The target was an Rha family transcriptional regulator from Oscillospiraceae.

Target sequence: MDDIKNYNPAEAETLDSREVAEMVGKQHKHLLRDINGYIENMKQGTEPKVGLSAAELKIEPSEFFIPSTYTDSTGRELPCFLVTKKGCEFIANKLTGEKGTKFTHLISLLFLIH

Starting nanobody, numbered sequentially along its chain: QVQLVETGGGLVQAGGSLRLSCAASGRTTNFLPLAWFRQAPGTEREFVALILRHDTTFYADSVKGRFVISRDNDKNMAYLQMNSLKSEDTAIYYCGAFNLDNPGVGGLFDSFAYWGQGTQVTVSS

All structures and binding effects here are model predictions, not experimental findings.

## Variant 1: F58M, G104N

In the nanobody's CDR2, F58 rested against target L110 and I113, while in CDR3, G104 made a backbone hydrogen bond to target H105. I'd call this pair a predicted loser for binding. Those contacts survived, and M58 even reached target H114, so the contacts don't explain the drop. The starting design remained the parent.

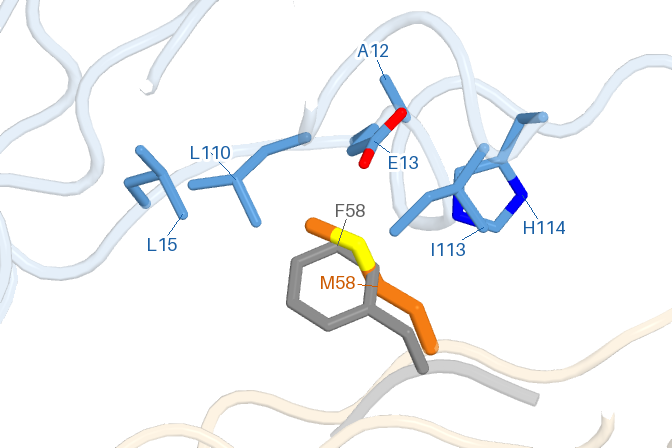
F58M near target L110, I113 and H114, with the old side chain gray, the new one orange and target residues blue. Only one of the repeated predictions is pictured each time, with dashes for its possible hydrogen bonds; some don't hold up in repeat predictions, and the text doesn't count them.

## Variant 2: T56K, Y59W

In CDR2, T56 hydrogen-bonded to target E19, and Y59 had no consistent partner. Honestly, this mutant looked like a step backward in the model. The pose shifted: K56 met target T14 and L15 instead, and W59 only grazed target I113. Lysine was perhaps too long for threonine's place beside the glutamate.

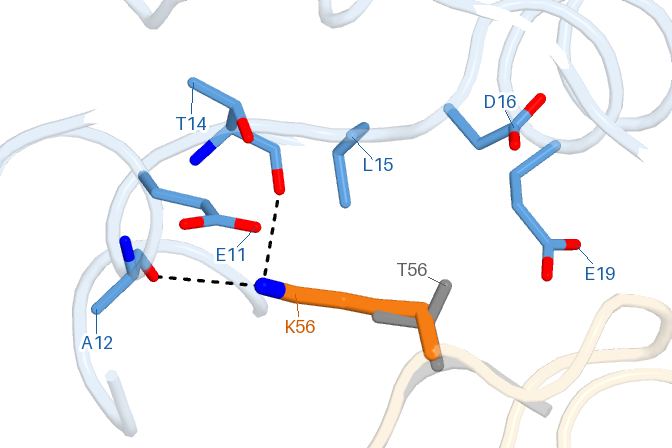
T56K with target T14, L15, D16 and E19.

## Variant 3: L52Y, S111H

CDR2's L52 leaned on target E19, and CDR3's S111 skimmed target H105 and L109. Owing to these mutations, the predicted complex weakened. Y52 spread across target L15, E19, M23 and L110, and H111 met L109, but binder L100 and P103 each lost a contact. The added bulk may have nudged CDR3 away.

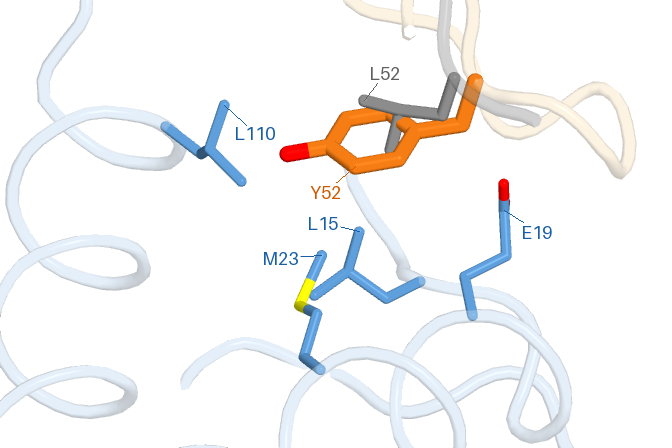
L52Y among target L15, E19, M23 and L110.

## Variant 4: L52H, G104K

Again the binder gave up L52, beside target E19, and G104, bonded to target H105. Edited this way, it was predicted to bind far less strongly. No reliable pose emerged, so any reason is a guess: histidine may have suited the partly greasy surroundings poorly, or lysine may have been repelled by target K102.

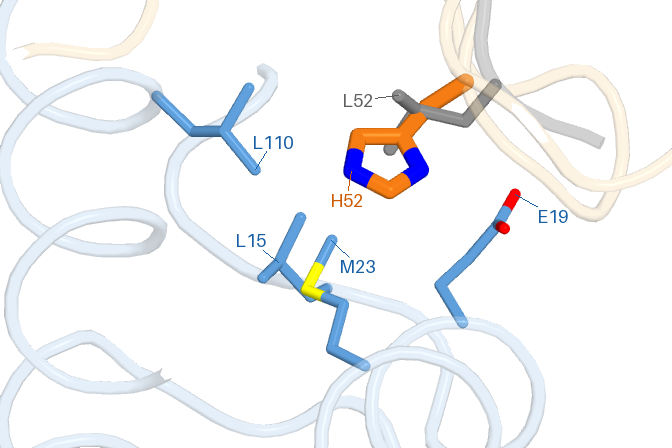
L52H near target L15, E19, M23 and L110, with the variant laid onto the earlier pose.

## Variant 5: L100Q, D101E, G106V

Within CDR3, L100 touched target L106, D101's backbone bonded to target K102, and G106 brushed target H105 and L109. The predicted change in binding was a decrease. The binder moved, leaving Q100 and E101 without steady partners and V106 just skirting H105. Losing the leucine pairing plausibly contributed.

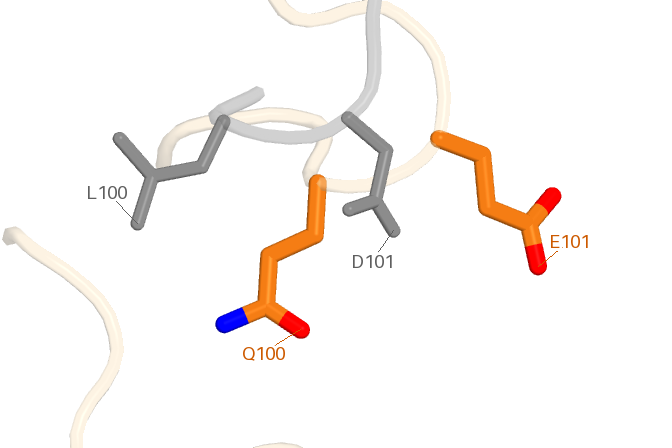
L100Q and D101E, with the old binder laid onto the new pose and no target residue close enough to draw.

## Variant 6: G104L, L108M

Binder G104 had its backbone bond to target H105, and CDR3's L108 lay against target I113. I'd call this combination a loser for predicted binding. M108 kept its contact, while L104 traded the bond for packing against target H105 and L106. The loop may have favored glycine's backbone freedom, though neither mutation was tested alone.

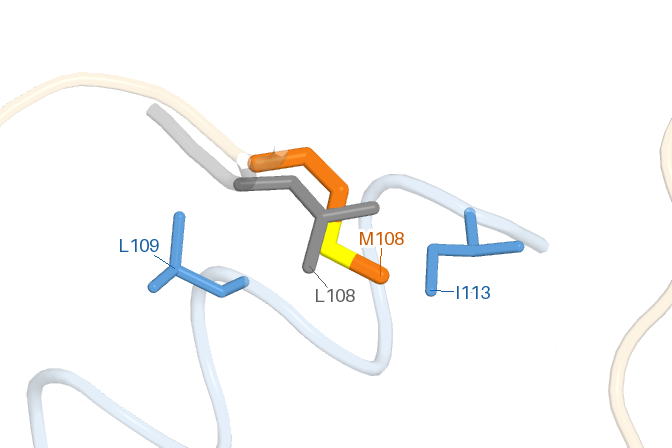
L108M beside target L109 and I113.

## Variant 7: F58Y, D101G, G106M

Binder F58 covered target L110 and I113, D101 bonded to target K102, and G106 made only glancing contact. Honestly, the prediction looked like a big step backward. The model found no convincing pose. A hydroxyl on a hydrophobic patch could have been costly, but so could rearranging CDR3's glycines.

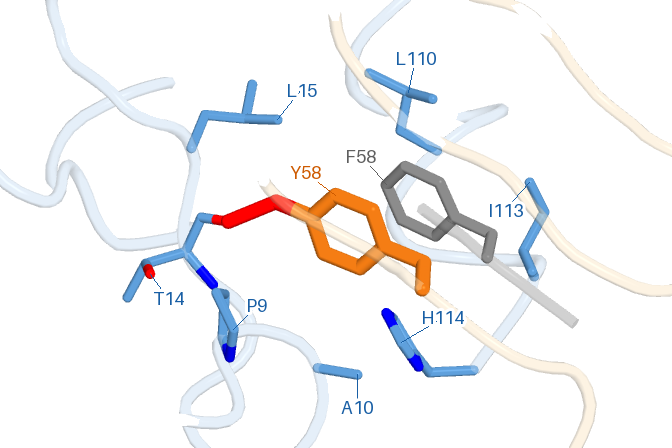
F58Y near target L15, L110, I113 and H114.

## Variant 8: T56W, F58Y

Both mutations fell in CDR2, where T56 bonded to target E19 and F58 met target L110 and I113. With them, the modelled complex weakened sharply, and no dependable pose remained. Tryptophan lacks threonine's hydroxyl and is much larger, although F58Y, shared with the previous variant, was equally suspect.

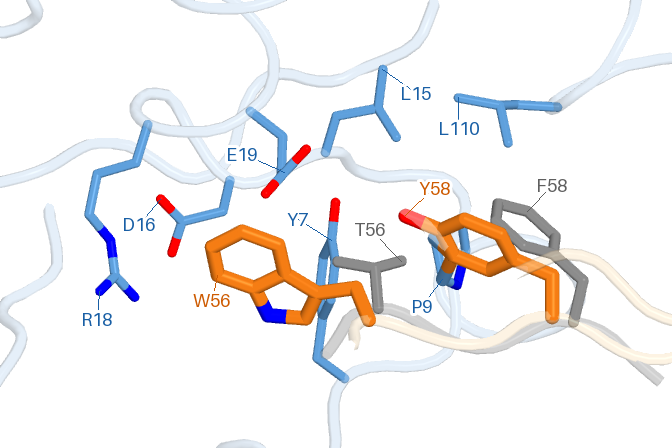
T56W and F58Y near target L15, D16, E19 and L110.

## Variant 9: G104E, S111V

Binder G104 bonded to target H105, and S111 lightly touched target H105 and L109. This version was expected to bind much less strongly. It had no trustworthy pose to inspect. Since both charges had now fared badly at binder position 104, I suspected glycine's loss more than charge, but the accompanying mutations left that open.

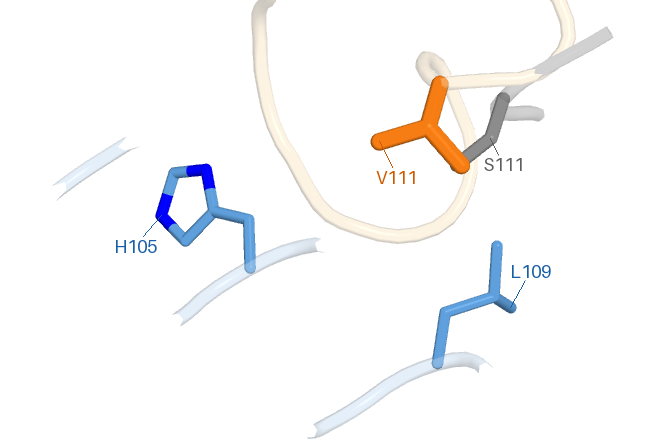
S111V beside target H105 and L109.

## Variant 10: L50I, T57L, P103E

In CDR2, L50 grazed target L110 and I113, and T57 had no regular contact; CDR3's P103 sat against target K102, H105 and L106. Computed binding went down. In a shifted pose, I50 met target L110 and L57 brushed N8 and A10, while E103 scarcely reached E98 and K102. Binder L100 and G104 lost their contacts, suggesting that glutamate had unseated the loop.

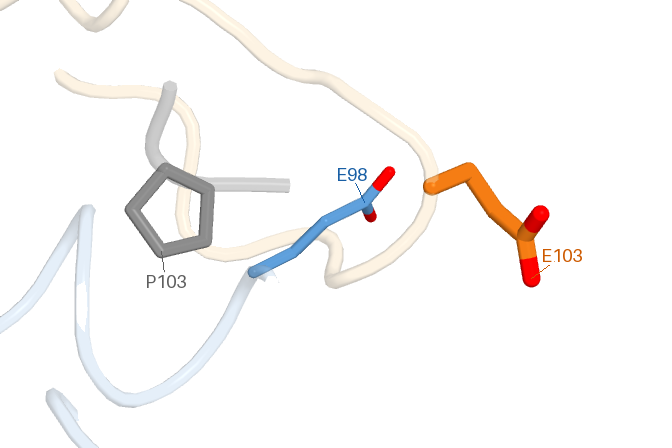
P103E near target E98, with the old binder laid onto the new pose.

## Variant 11: H54F, D55G

CDR2's H54 lay against target R18 and E19 and hydrogen-bonded to E19 and E22, while D55 hardly touched E19. I'd call this pair a predicted winner, and it became the parent. F54 lost only the E22 bond. The backbones of binder G55 and R53 now bonded to E19, and T56 reached target L15 and D16. Removing a negative charge and adding flexibility probably let the loop settle against this acidic surface, though phenylalanine may share the credit.

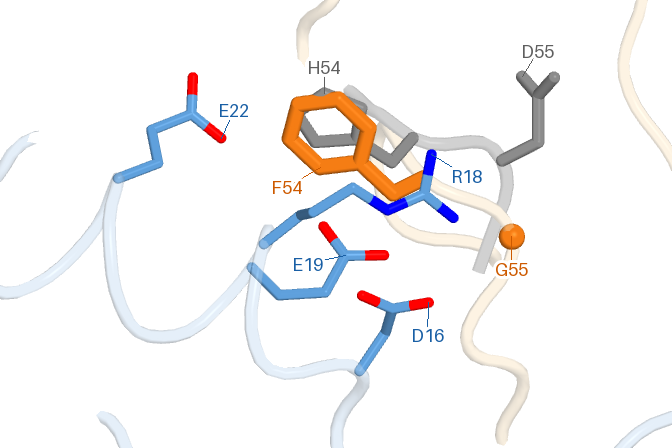
H54F and D55G with target D16, R18, E19 and E22.

## Variant 12: R53P, P103V, G107S

In the new parent, CDR2's R53 bonded to target E19 and formed a salt bridge with E22. In CDR3, P103 touched target H105 and L106, and G107 skimmed L109. Honestly, this mutant looked like a predicted setback. P53 lost both interactions, V103 kept only L106, and S107 changed little. Proline has neither a charge nor a backbone NH, which likely mattered.

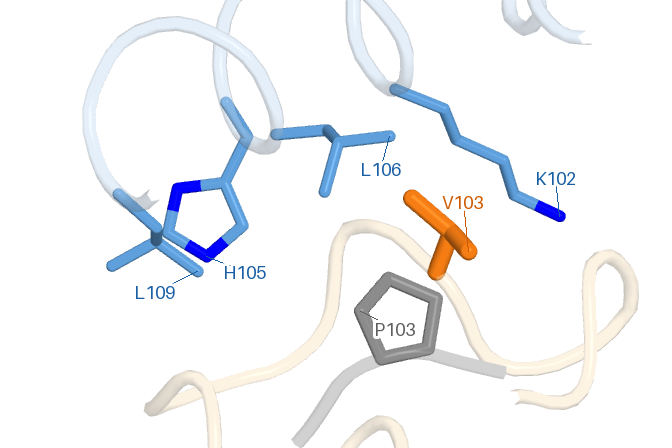
P103V near target K102, H105, L106 and L109.

## Variant 13: L34I, R53P, P103V

CDR1's L34 had no steady target contact, and binder R53 and P103 were placed as just described. Owing to this trio, the computed complex weakened. I34 stayed uninvolved, V103 kept only target H105, and P53 again lost its hold on target E19 and E22. That repeated loss was the likelier cause, but these two variants couldn't separate R53P from P103V.

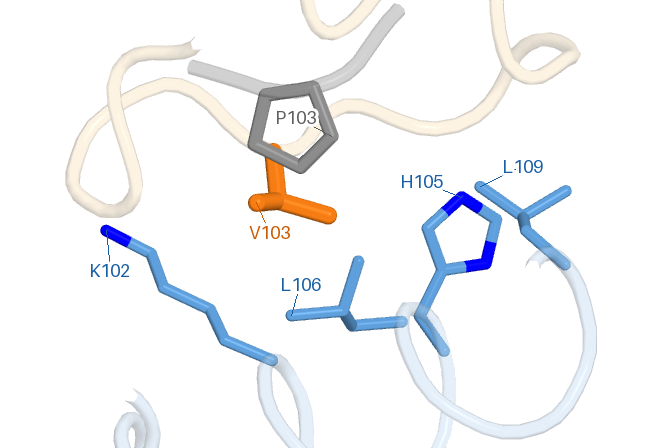
P103V with target K102, H105, L106 and L109.

## Variant 14: L52I, T56I, F98W

Binder L52 touched target E19, T56 engaged target L15, D16 and E19, and CDR3's F98 met target L106. So edited, the nanobody was predicted to bind far less strongly. No credible pose was found. Losing threonine's hydroxyl was one plausible cause, and crowding by tryptophan another.

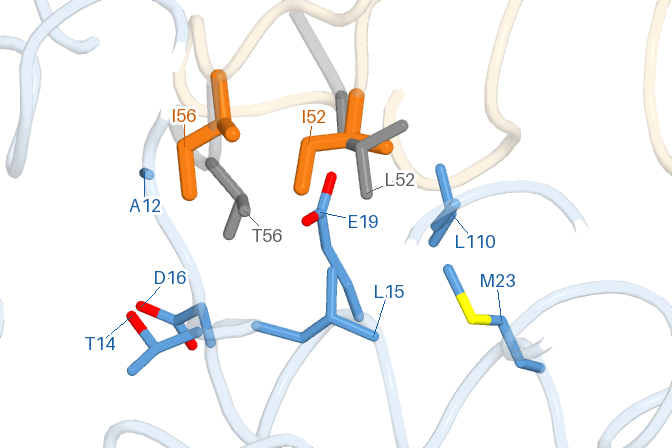
L52I and T56I near target L15, D16, E19 and M23.

## Variant 15: L100I, P103V, S111Q

In CDR3, L100 touched target L106, P103 touched H105 and L106, and S111 grazed L109. Predicted binding increased, and this variant became the parent. I100 spanned target E22, M23 and L106, V103 kept L106, Q111 met L109, and binder G106 gained a backbone bond to H105. Isoleucine's branching may have fitted better between the two target helices, but no mutation was isolated. P103V was evidently tolerable here.

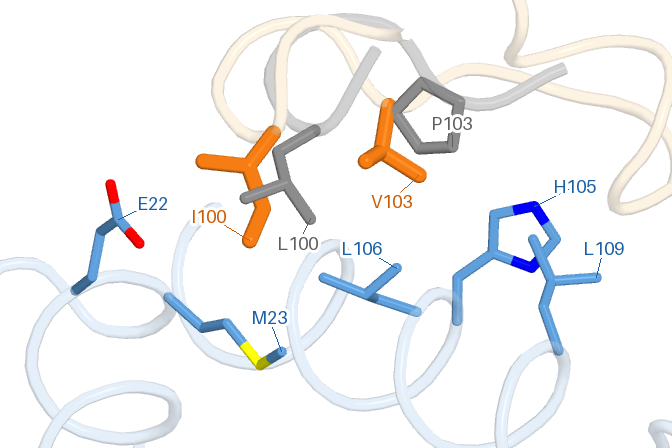
L100I and P103V with target E22, M23, H105 and L106.

## Variant 16: T56V, F58I, G104S

Binder T56 bonded to target D16 and E19, F58 covered target E13, L15, L110 and I113, and G104 bonded to target H105. I'd call this set a heavy loser in the predictions. S104 kept its bond, but V56 made none. I58 exchanged E13 and L15 for target H114, which binder D61 stopped packing against. Valine is nearly threonine's shape, so the missing hydroxyl probably mattered, perhaps along with the missing ring.

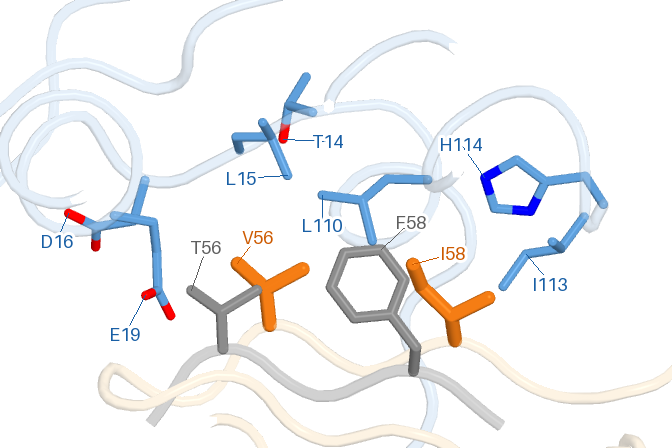
T56V and F58I among target L15, D16, E19, L110 and I113.

## Variant 17: R53L, I100P

Binder R53 formed the salt bridge to target E22, and I100 spanned target E22, M23 and L106. Honestly, the modelled mutant looked like a long step backward. L53 kept the backbone bond to target E19 but could only pack against E22, and P100 had no lasting contact. Losing both charge pairing and hydrophobic packing likely explained the fall.

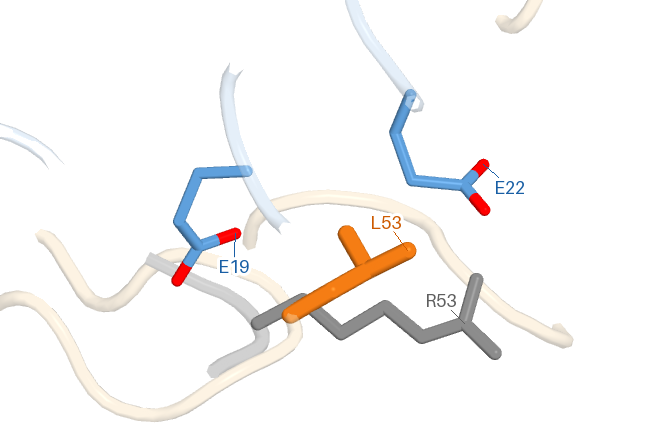
R53L beside target E19 and E22.

## What the predictions favor

The best design was variant 15, carrying H54F, D55G, L100I, P103V and S111Q. It had a confidently modelled interface and far better predicted binding than the start.

Final sequence: QVQLVETGGGLVQAGGSLRLSCAASGRTTNFLPLAWFRQAPGTEREFVALILRFGTTFYADSVKGRFVISRDNDKNMAYLQMNSLKSEDTAIYYCGAFNIDNVGVGGLFDQFAYWGQGTQVTVSS

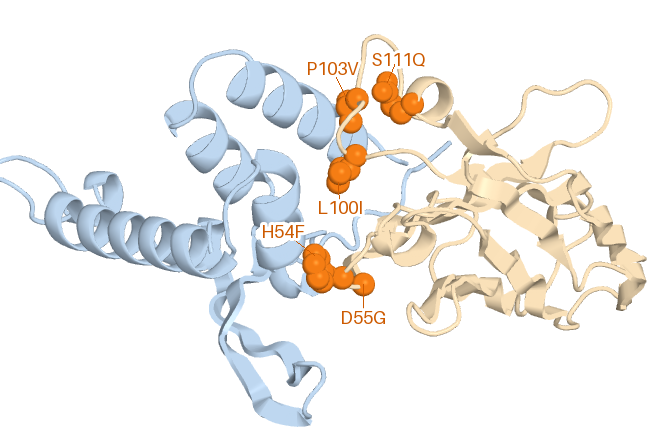
The final complex, target pale blue and binder pale orange, with side chains that differ from the start as orange spheres.

Since mutations always came in groups, single-position preferences are inferences. Against the target's acidic D16, E19 and E22, the predictions favor a close-fitting CDR2: leucine at 52, positively charged arginine at 53, phenylalanine and glycine at 54 and 55, and threonine's small hydroxyl-bearing side chain at 56.

Against target L106, L109, L110 and I113, they favor hydrophobic cover from binder F47, F58, F98, I100, V103 and L108, with Q111 alongside. Binder G104 and G106 offer backbone bonds to target H105, and framework D61 bonds to target H114.

They disfavor losing the arginine at binder position 53, the hydroxyl at 56 or the phenylalanine at 58. They also argue against glutamine or proline at 100, glutamate at 103, and any of the side chains tried at 104. Extra contacts often failed to improve predicted binding, and both gains kept CDR2 and CDR3 seated together.